The surface this binder covered was a broad, largely hydrophobic stretch of an outer membrane lipoprotein-sorting protein from Acidobacteriota. Strands and loops supplied aliphatic and aromatic side chains, helices added more, and polar and charged groups lay among them.

The target sequence was: MALTGDDIIAKLLERNRIRNEHLQRYSAVRTYEIRNLQGKLAAQTVVRVDYEAPDKKTFNKTFERGSGIVRHLVFDRLIQSEGETSSGREHHNSAISEANYAFALVGEEDVGPYRCFVLTATPKRKDKYLFEGKIWIDAVDFAIVKIAGQPAKKPSFWINRAEFVREYQRIDGFWLPFRDETFVELKLYGRKVFTVDHQQDVINPANPIRDATRDAGDQEQRFR

The starting design, a minibinder of 64 residues, was: MSAFELADELAKMADELAKKIADDDDDDDDDDDDKDIEILIWLILASALLLFYAIASKINKKSQ

Modelled complex:
Amino acid sequence: MALTGDDIIAKLLERNRIRNEHLQRYSAVRTYEIRNLQGKLAAQTVVRVDYEAPDKKTFNKTFERGSGIVRHLVFDRLIQSEGETSSGREHHNSAISEANYAFALVGEEDVGPYRCFVLTATPKRKDKYLFEGKIWIDAVDFAIVKIAGQPAKKPSFWINRAEFVREYQRIDGFWLPFRDETFVELKLYGRKVFTVDHQQDVINPANPIRDATRDAGDQEQRFR
Amino acid sequence: MSAFELADELAKMADELAKKIADDDDDDDDDDDDKDIEILIWLILASALLLFYAIASKINKKSQ
């Protein structure tokens, strides 16, 4: 029997649970930016993120420039919400589940080096906490590689159109963010592009670097 | 406060500011309307971006 969309989502959820249990700590540098379509920068904030299981995230700004309004009202609020969500609790039923979405397997394609199942996610109700779009799931690891779509309900009268993409990368068997990009078309004020670039630094630093990663499966050292 | 709750709060602030701008008196000699409109736009964007970030976070909570 061929895999269904629901079968693939079930595998994703189980594999995510296992990966999350093994993710003990990570560090990353994130660059938050908003630009117009011509590339003119409104603001930029660079942040070091340190995660420690089960729920500790800390954020340290290392650089910022541009509009104080954008940095305070947009970037700082996003960072604040992520810190609180990491230690917080579920507020709304918006989980990736059959209760909220119809999932259909519509094909397979490559996303960079990853062969993916492509699912459509169709929200079962017009709810601002749900999205309509696609999910690319790695066919080997059953991990989200890419998610793209739009809100199931327009979030504001002032927004004509919004689309988002989130991409993940595989590092040492874990799948961590690589890039976020959100396009918003506003009434009267043009189009803005919000991005977060993630540069992952360290994941589960339990193993000495000088042995295993350098040797790549070839053992030539006999004395030390 | 969850990201959904914060997004709702920012949307409320934007709605309140929009009403204030619409009710603004023409007799007011203040140039603050342009600044208020700028703040309104960024509140709307912040609220929307928090919603999108929260949706994405529901998908892969720990590795956000």
């Amino acid at each position: 029997m061929a895999l269904t969309g629901d079968d693939i989502i079930a595998k994703l959820l189980e594999r995510n649970r296992i990966r999350n249990e093994h993710l003990q700590r990570y560090s990353a540098v994130r660059t938050y930016e908003i630009r117009n379509l011509q590339g003119k920068l409104a603001a930029q904030t660079v942040v070091r993120v340190d995660y420690e299981a089960p729920d500790k995230k800390t954020f340290n700004k290392t650089f910022e420039r541009g509009s104080g309004i954008v940095r305070h009202l947009v970037f700082d609020r996003l960072i604040q919400s992520e810190g609180e969500t990491s230690s917080g609790r579920e507020h709304h039923n918006s989980a990736i589940s059959e209760a909220n979405y119809a999932f259909a397997l519509v094909g397979e394609e490559d996303v960079g080096p990853y062969r993916c199942f492509v699912l459509t996610a169709t929200p079962k109700r017009k709810d601002k906490y749900l999205f309509e779009g696609k999910i690319w799931i790695d066919a080997v690891d059953f991990a989200i590689v890419k998610i793209a779509g739009q809100p199931a309900k327009k979030p504001s009268f002032w927004i004509n159109r919004a689309e988002f993409v989130r991409e993940y990368q595989r590092i040492d068997g874990f799948w961590l963010p690589f890039r976020d990009e959100t396009f918003v078309e506003l009434k009267l004020y043009g189009r803005k592009v919000f991005t977060v670039d993630h540069q992952q630094d360290v994941i589960n630093p339990a193993n000495p670097i000088r042995d295993a990663t350098r040797d790549a499966g070839d053992q030539e050292q006999r004395f030390r | 406060m969850s990201a959904f709750e914060l997004a709702d709060e920012l949307a409320k602030m934007a709605d309140e500011l929009a009403k204030k701008i619409a009710d603004d008196d023409d007799d007011d000699d203040d140039d603050d309307d342009d600044k208020d409109i700028e703040i309104l736009i960024w509140l709307i964007l912040a609220s929307a971006l928090l919603l999108f970030y929260a949706i994405a976070s529901k998908i892969n909570k720990k590795s956000q």

The binder's second helix made most of the contacts, with help from its first helix and C-terminal tail. Every structure and every change in binding described here was computed, and none was measured. A script chose the mutations, making each candidate from the best design up to that point, the parent sequence.

Following W42Y, the binder was predicted to hold the target more tightly. Trp42, on the second helix, had packed against the target's Ile34, Ala42, Ile69, Val70 and Lys192. Tyrosine let go of the alanine and the lysine, kept the others and reached Val74. The smaller ring may have settled more comfortably among these branched hydrophobic side chains. This candidate became the parent sequence.

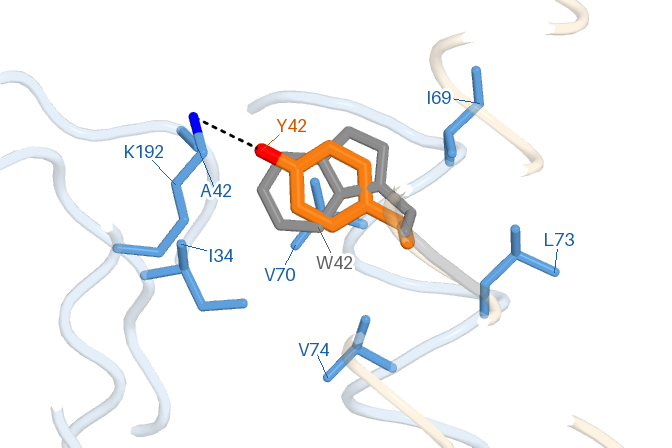
W42Y is shown with the old side chain in gray, the new one in orange and target residues, including Ile34, Ile69, Val70 and Val74, in blue. Dashes in these pictures mark polar contacts in a single prediction; a bond that most other predictions lack is treated as absent in the text.

With that parent as the baseline, L50E lowered predicted affinity. Leu50, further along the same helix, had rested on the target's Leu78. Glutamate kept that contact and added a hydrogen bond to the target's Ser81, but the bond probably could not repay the cost of drawing a charge out of water and setting it against a leucine. Leu50 stayed.

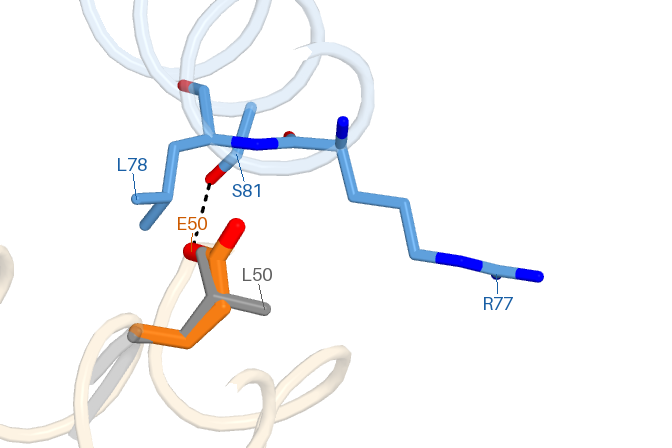
L50E is shown beside the target's Arg77, Leu78 and Ser81.

Next came F52Y, and predicted affinity worsened. The binder's Phe52 sat among the target's Pro151, Pro155, Ala162, Phe164 and Thr182, and tyrosine retained all but Pro155. The two side chains differ only by a hydroxyl, which found no hydrogen-bond partner on the target. Placing that polar group in a mostly nonpolar pocket was the likely cost, and the mutation was dropped.

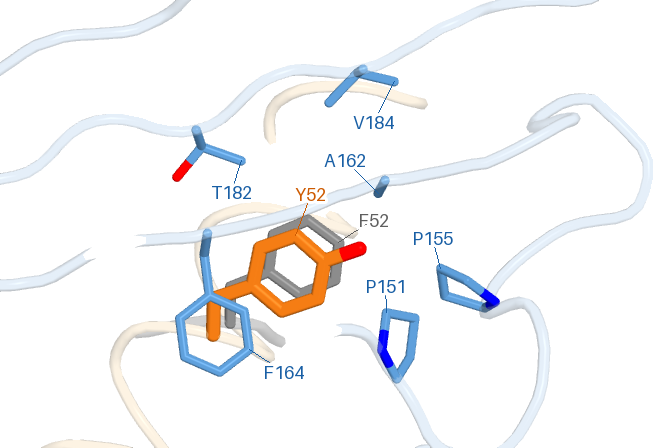
F52Y is shown among the target's Pro151, Pro155, Ala162, Phe164 and Thr182.

After I39N, the binder was expected to bind about as tightly as the parent sequence. Ile39, early in the second helix, had touched the target's Ile69 and Leu73, while asparagine touched only Leu73. That a polar replacement mattered so little suggested a position at the edge of the interface. The parent was kept.

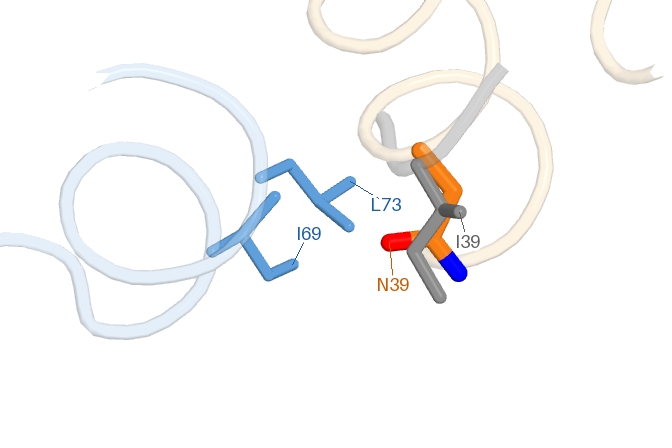
I39N is shown with the target's Ile69 and Leu73.

Measured against the parent in the model, Y42H reduced affinity. Histidine still met the target's Ile69, Val70 and Val74 and picked up Leu73, but it lost the contact tyrosine had made with Ile34. Shrinking the ring was therefore no general recipe. Histidine was perhaps too short and too polar for this hydrophobic cluster, and Tyr42 remained.

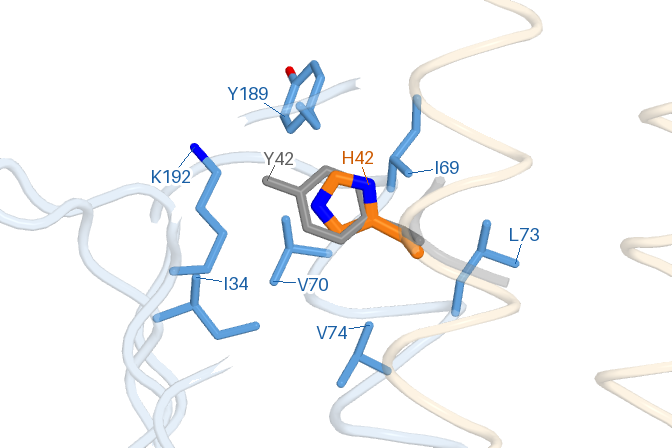
Y42H is shown with the target's Ile34, Ile69, Val70, Leu73 and Val74.

For L50Y, predicted affinity worsened sharply. Where leucine had touched only the target's Leu78, tyrosine packed against Val74, Arg77 and Leu78 and made hydrogen bonds to the backbone of Leu73, Val74 and Leu78. The binder's neighboring Leu49, meanwhile, lost its hold on Leu78. For all those new contacts, the ring may have been wedged into too small a space, and it was not kept.

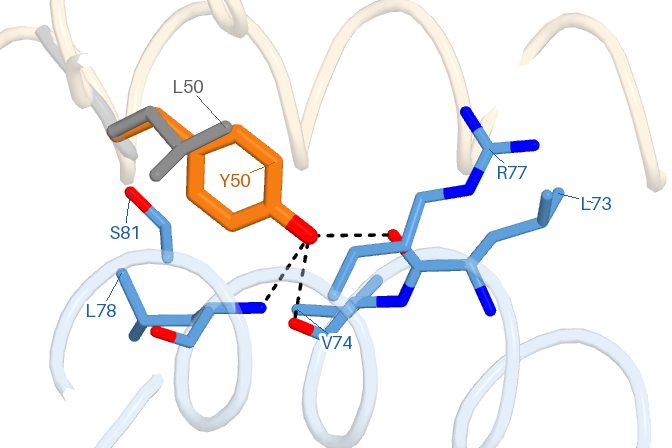
L50Y is shown against the target's Leu73, Val74, Arg77 and Leu78.

With A46M, the binder was predicted to bind far less tightly. Ala46, one helical turn before Leu50, faced the target's Val74. Methionine extended to Arg77 and Leu78 as well, while the binder's Phe52 came away from the target's Pro155. A plausible reading was that the two helices approached closely here and a long side chain disturbed the fit. Alanine stayed.

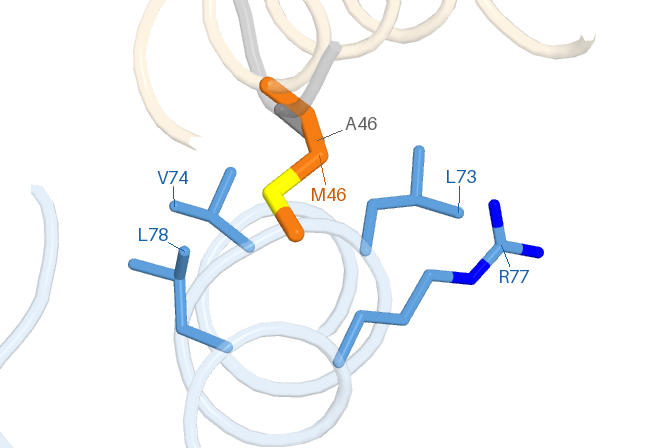
A46M is shown with the target's Val74, Arg77 and Leu78.

Relative to the parent sequence, L49V left predicted affinity near baseline. The binder's Leu49 lay against the target's Leu78, Thr182 and Phe194, and valine reached the same residues despite being a carbon shorter. Hydrophobic character seemed to matter more here than exact length. With nothing gained, leucine was retained.

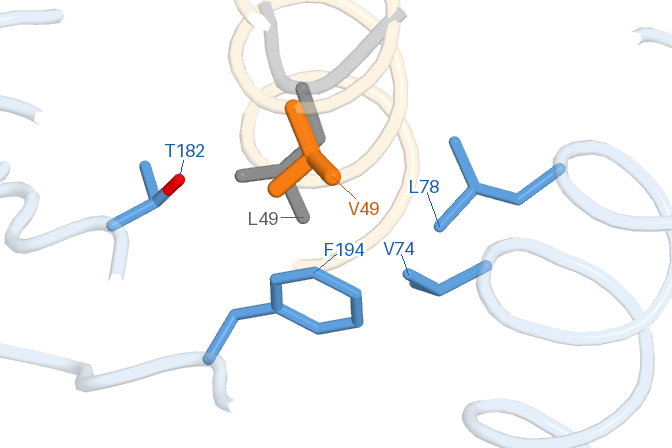
L49V is shown with the target's Leu78, Thr182 and Phe194.

The next mutation was L43E, and computed affinity fell steeply. Leu43, on the second helix, had packed against the target's Leu73. Glutamate only grazed Leu73 and Arg77, forming no salt bridge with the arginine, and the binder's Tyr42 shifted from the target's Ile69 toward Leu73. A hydrophobic contact had apparently been traded for a charge with no partner, so the parent stood.

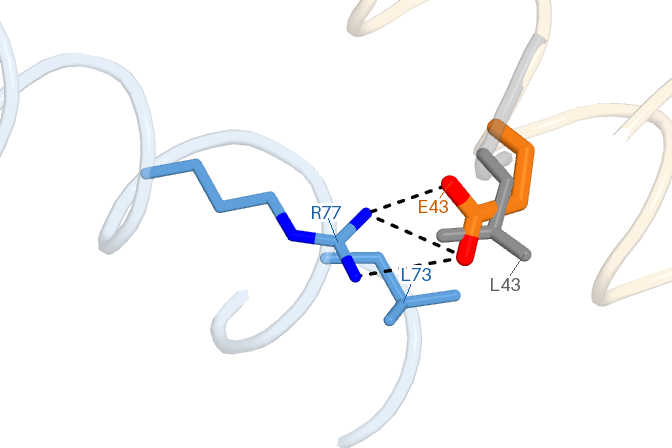
L43E is shown near the target's Leu73 and Arg77.

Following L43K, the binder was expected to bind much more weakly than the parent. Lysine, too, gave up the packing against the target's Leu73 and merely brushed that residue and Arg77. Since opposite charges both fared badly, the sign of the charge was unlikely to be the main issue. The shared problem seemed to be replacing leucine's nonpolar surface, and Leu43 stayed.

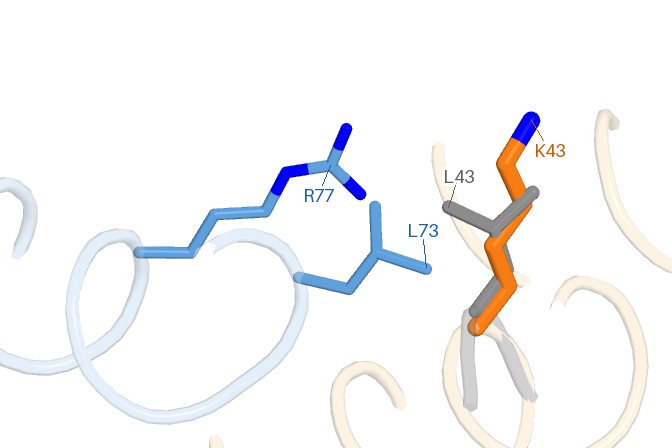
L43K is shown near the target's Leu73 and Arg77.

Against the same baseline, L50F lowered predicted affinity by a large margin. Phenylalanine kept leucine's contact with the target's Leu78 and added Arg77, but, as with tyrosine, the binder's Leu49 lost Leu78. This ring had no hydroxyl to blame, which pointed to bulk as the trouble with both aromatics. Glutamate, closer to leucine in size, had cost less. Leucine was kept.

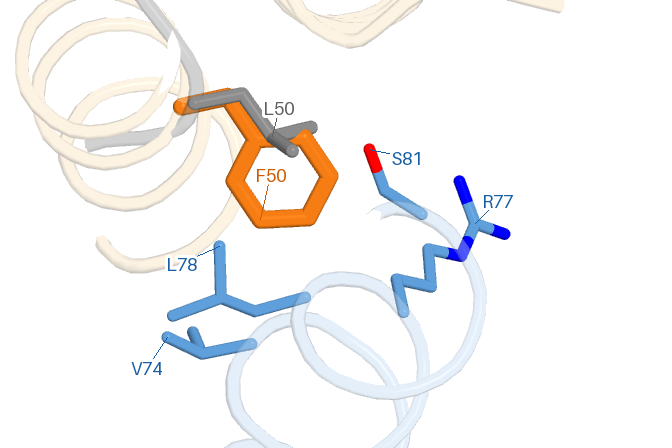
L50F is shown beside the target's Val74, Arg77, Leu78 and Ser81.

Then came K62G, and predicted affinity improved. Lys62, in the binder's tail, had packed against the target's Asn20 and hydrogen-bonded to it through the backbone. Glycine made only glancing contact with Asn16 and Asn20, but its neighbors gained. The binder's Ile59 reached the target's Ile135, the backbone of Lys61 bonded to Asn16, and Gln64 settled against Tyr51, although Asn60 lost a hydrogen bond to Tyr168. Glycine's backbone freedom may have let the tail find a better path. This candidate became the parent sequence.

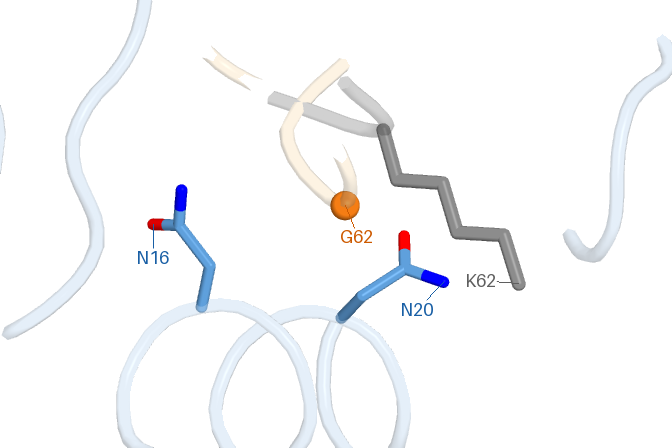
K62G is shown with the target's Asn16 and Asn20.

After A46G, the binder was predicted to bind about as well as this new parent. Removing alanine's methyl group left only faint contact with the target's Val74 and Leu73, while the binder's Leu6 and Leu50 picked up Arg77. Taken with the methionine result, this suggested that position 46 mainly needed to be small. Alanine was retained.

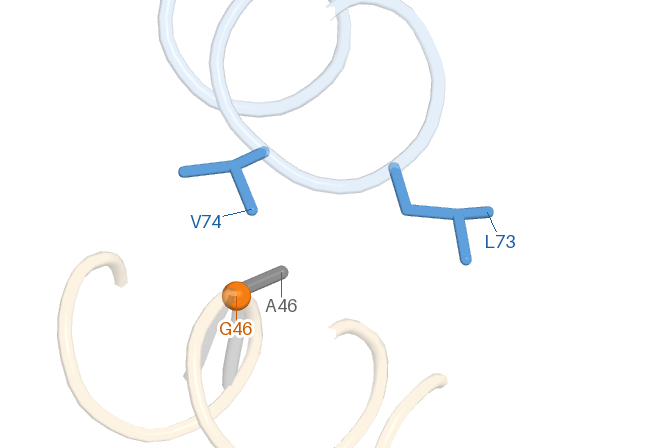
A46G is shown with the target's Leu73 and Val74.

Compared with the parent sequence, L40H kept modelled affinity roughly level. Leu40, on the second helix, had no consistent contact with the target. Histidine packed against the target's Trp158 and Tyr189 and hydrogen-bonded to the tyrosine. The contacts did not explain why this brought no gain, and the mutation was not carried forward.

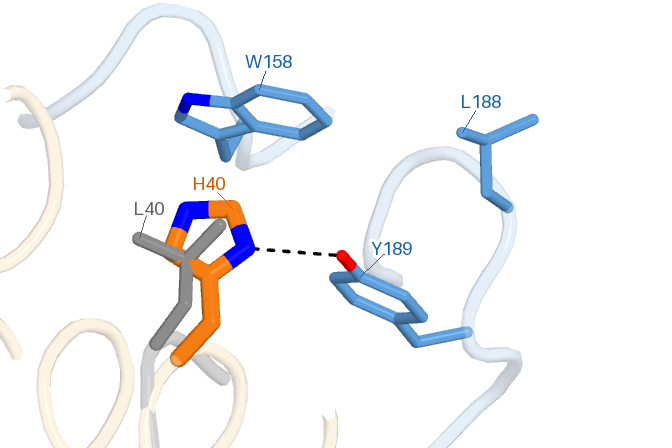
L40H is shown with the target's Trp158, Leu188 and Tyr189.

For L10N, on the first helix, predicted affinity worsened. Leu10 had lain against the target's Arg77, and asparagine kept that contact while adding a hydrogen bond. Leucine can cover the nonpolar stem of an arginine and is much more at home in a helix than asparagine, so either property may have outweighed the new bond. The parent was unchanged.

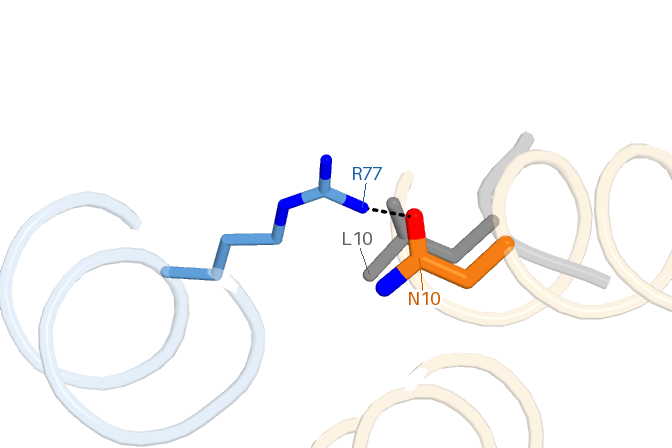
L10N is shown beside the target's Arg77.

With F52I, the binder was expected to bind about as tightly as the parent. Isoleucine held the target's Pro151 and Phe164 but lost Pro155, Ala162 and Thr182. The binder's Ala48 and Ile55 gained contacts with Pro155 and Pro151 respectively, perhaps making up the difference. An aromatic ring thus appeared dispensable, and tyrosine's earlier penalty looked more like a matter of its hydroxyl than of losing Pro155. Phe52 stayed.

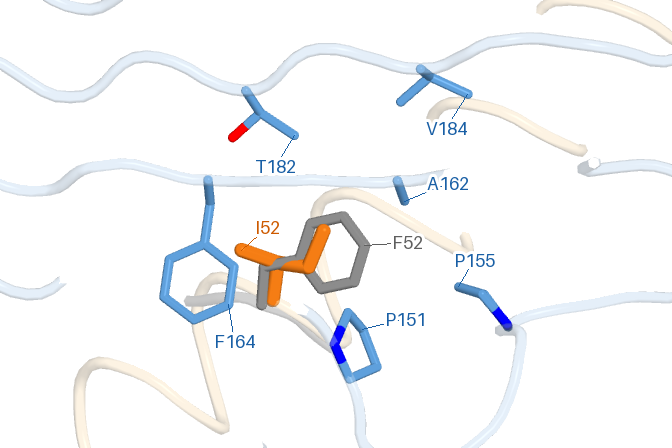
F52I is shown among the target's Pro151, Pro155, Ala162, Phe164 and Thr182.

Taking the parent as baseline, S63N left predicted affinity about the same. Ser63, in the tail, had only skimmed the target's Asn16, Tyr168 and Trp175. Asparagine packed against Tyr168, but the binder's Lys61 lost its backbone bond to Asn16, and Gln64 lost the target's Asn20 and Leu23. Gains and losses may have cancelled, and serine was kept.

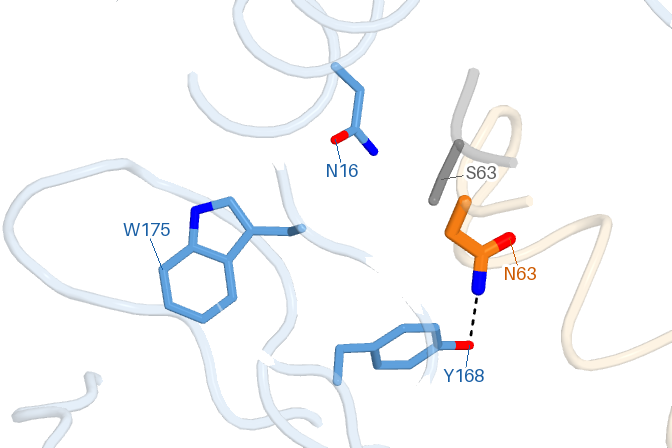
S63N is shown with the target's Asn16, Tyr168 and Trp175.

The best design overall carried W42Y+K62G. It was predicted to bind far better than the starting design, and its interface was modelled with confidence.

Its sequence was: MSAFELADELAKMADELAKKIADDDDDDDDDDDDKDIEILIYLILASALLLFYAIASKINKGSQ

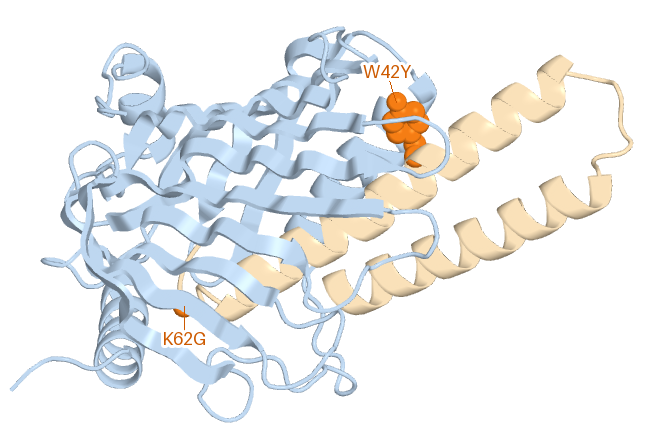
The final complex is shown with the target in pale blue, the binder in pale orange and the side chains that differ from the start as orange spheres.

What the predictions favored on this target was a hydrophobic helix with side chains sized to their sites. At binder position 42, facing the target's Ile34, Ile69, Val70 and Val74, they preferred tyrosine to tryptophan or histidine. They favored leucine at 43 against the target's Leu73, a small residue at 46 against Val74, and leucine at 50 against Leu78. Position 49 accepted leucine or valine, and position 52, by the target's Pro151 and Phe164, accepted phenylalanine or isoleucine. Beyond that helix, they favored leucine over asparagine at 10 and glycine over lysine at 62, while 39, 40 and 63 each tolerated the polar replacement tried.

The changes to avoid, by these predictions, were a charge of either sign at 43, a long side chain at 46, an aromatic ring or an acid at 50, and a hydroxyl on the ring at 52. New hydrogen bonds did not compensate when they came with crowding or replaced a hydrophobic side chain already in contact with the target.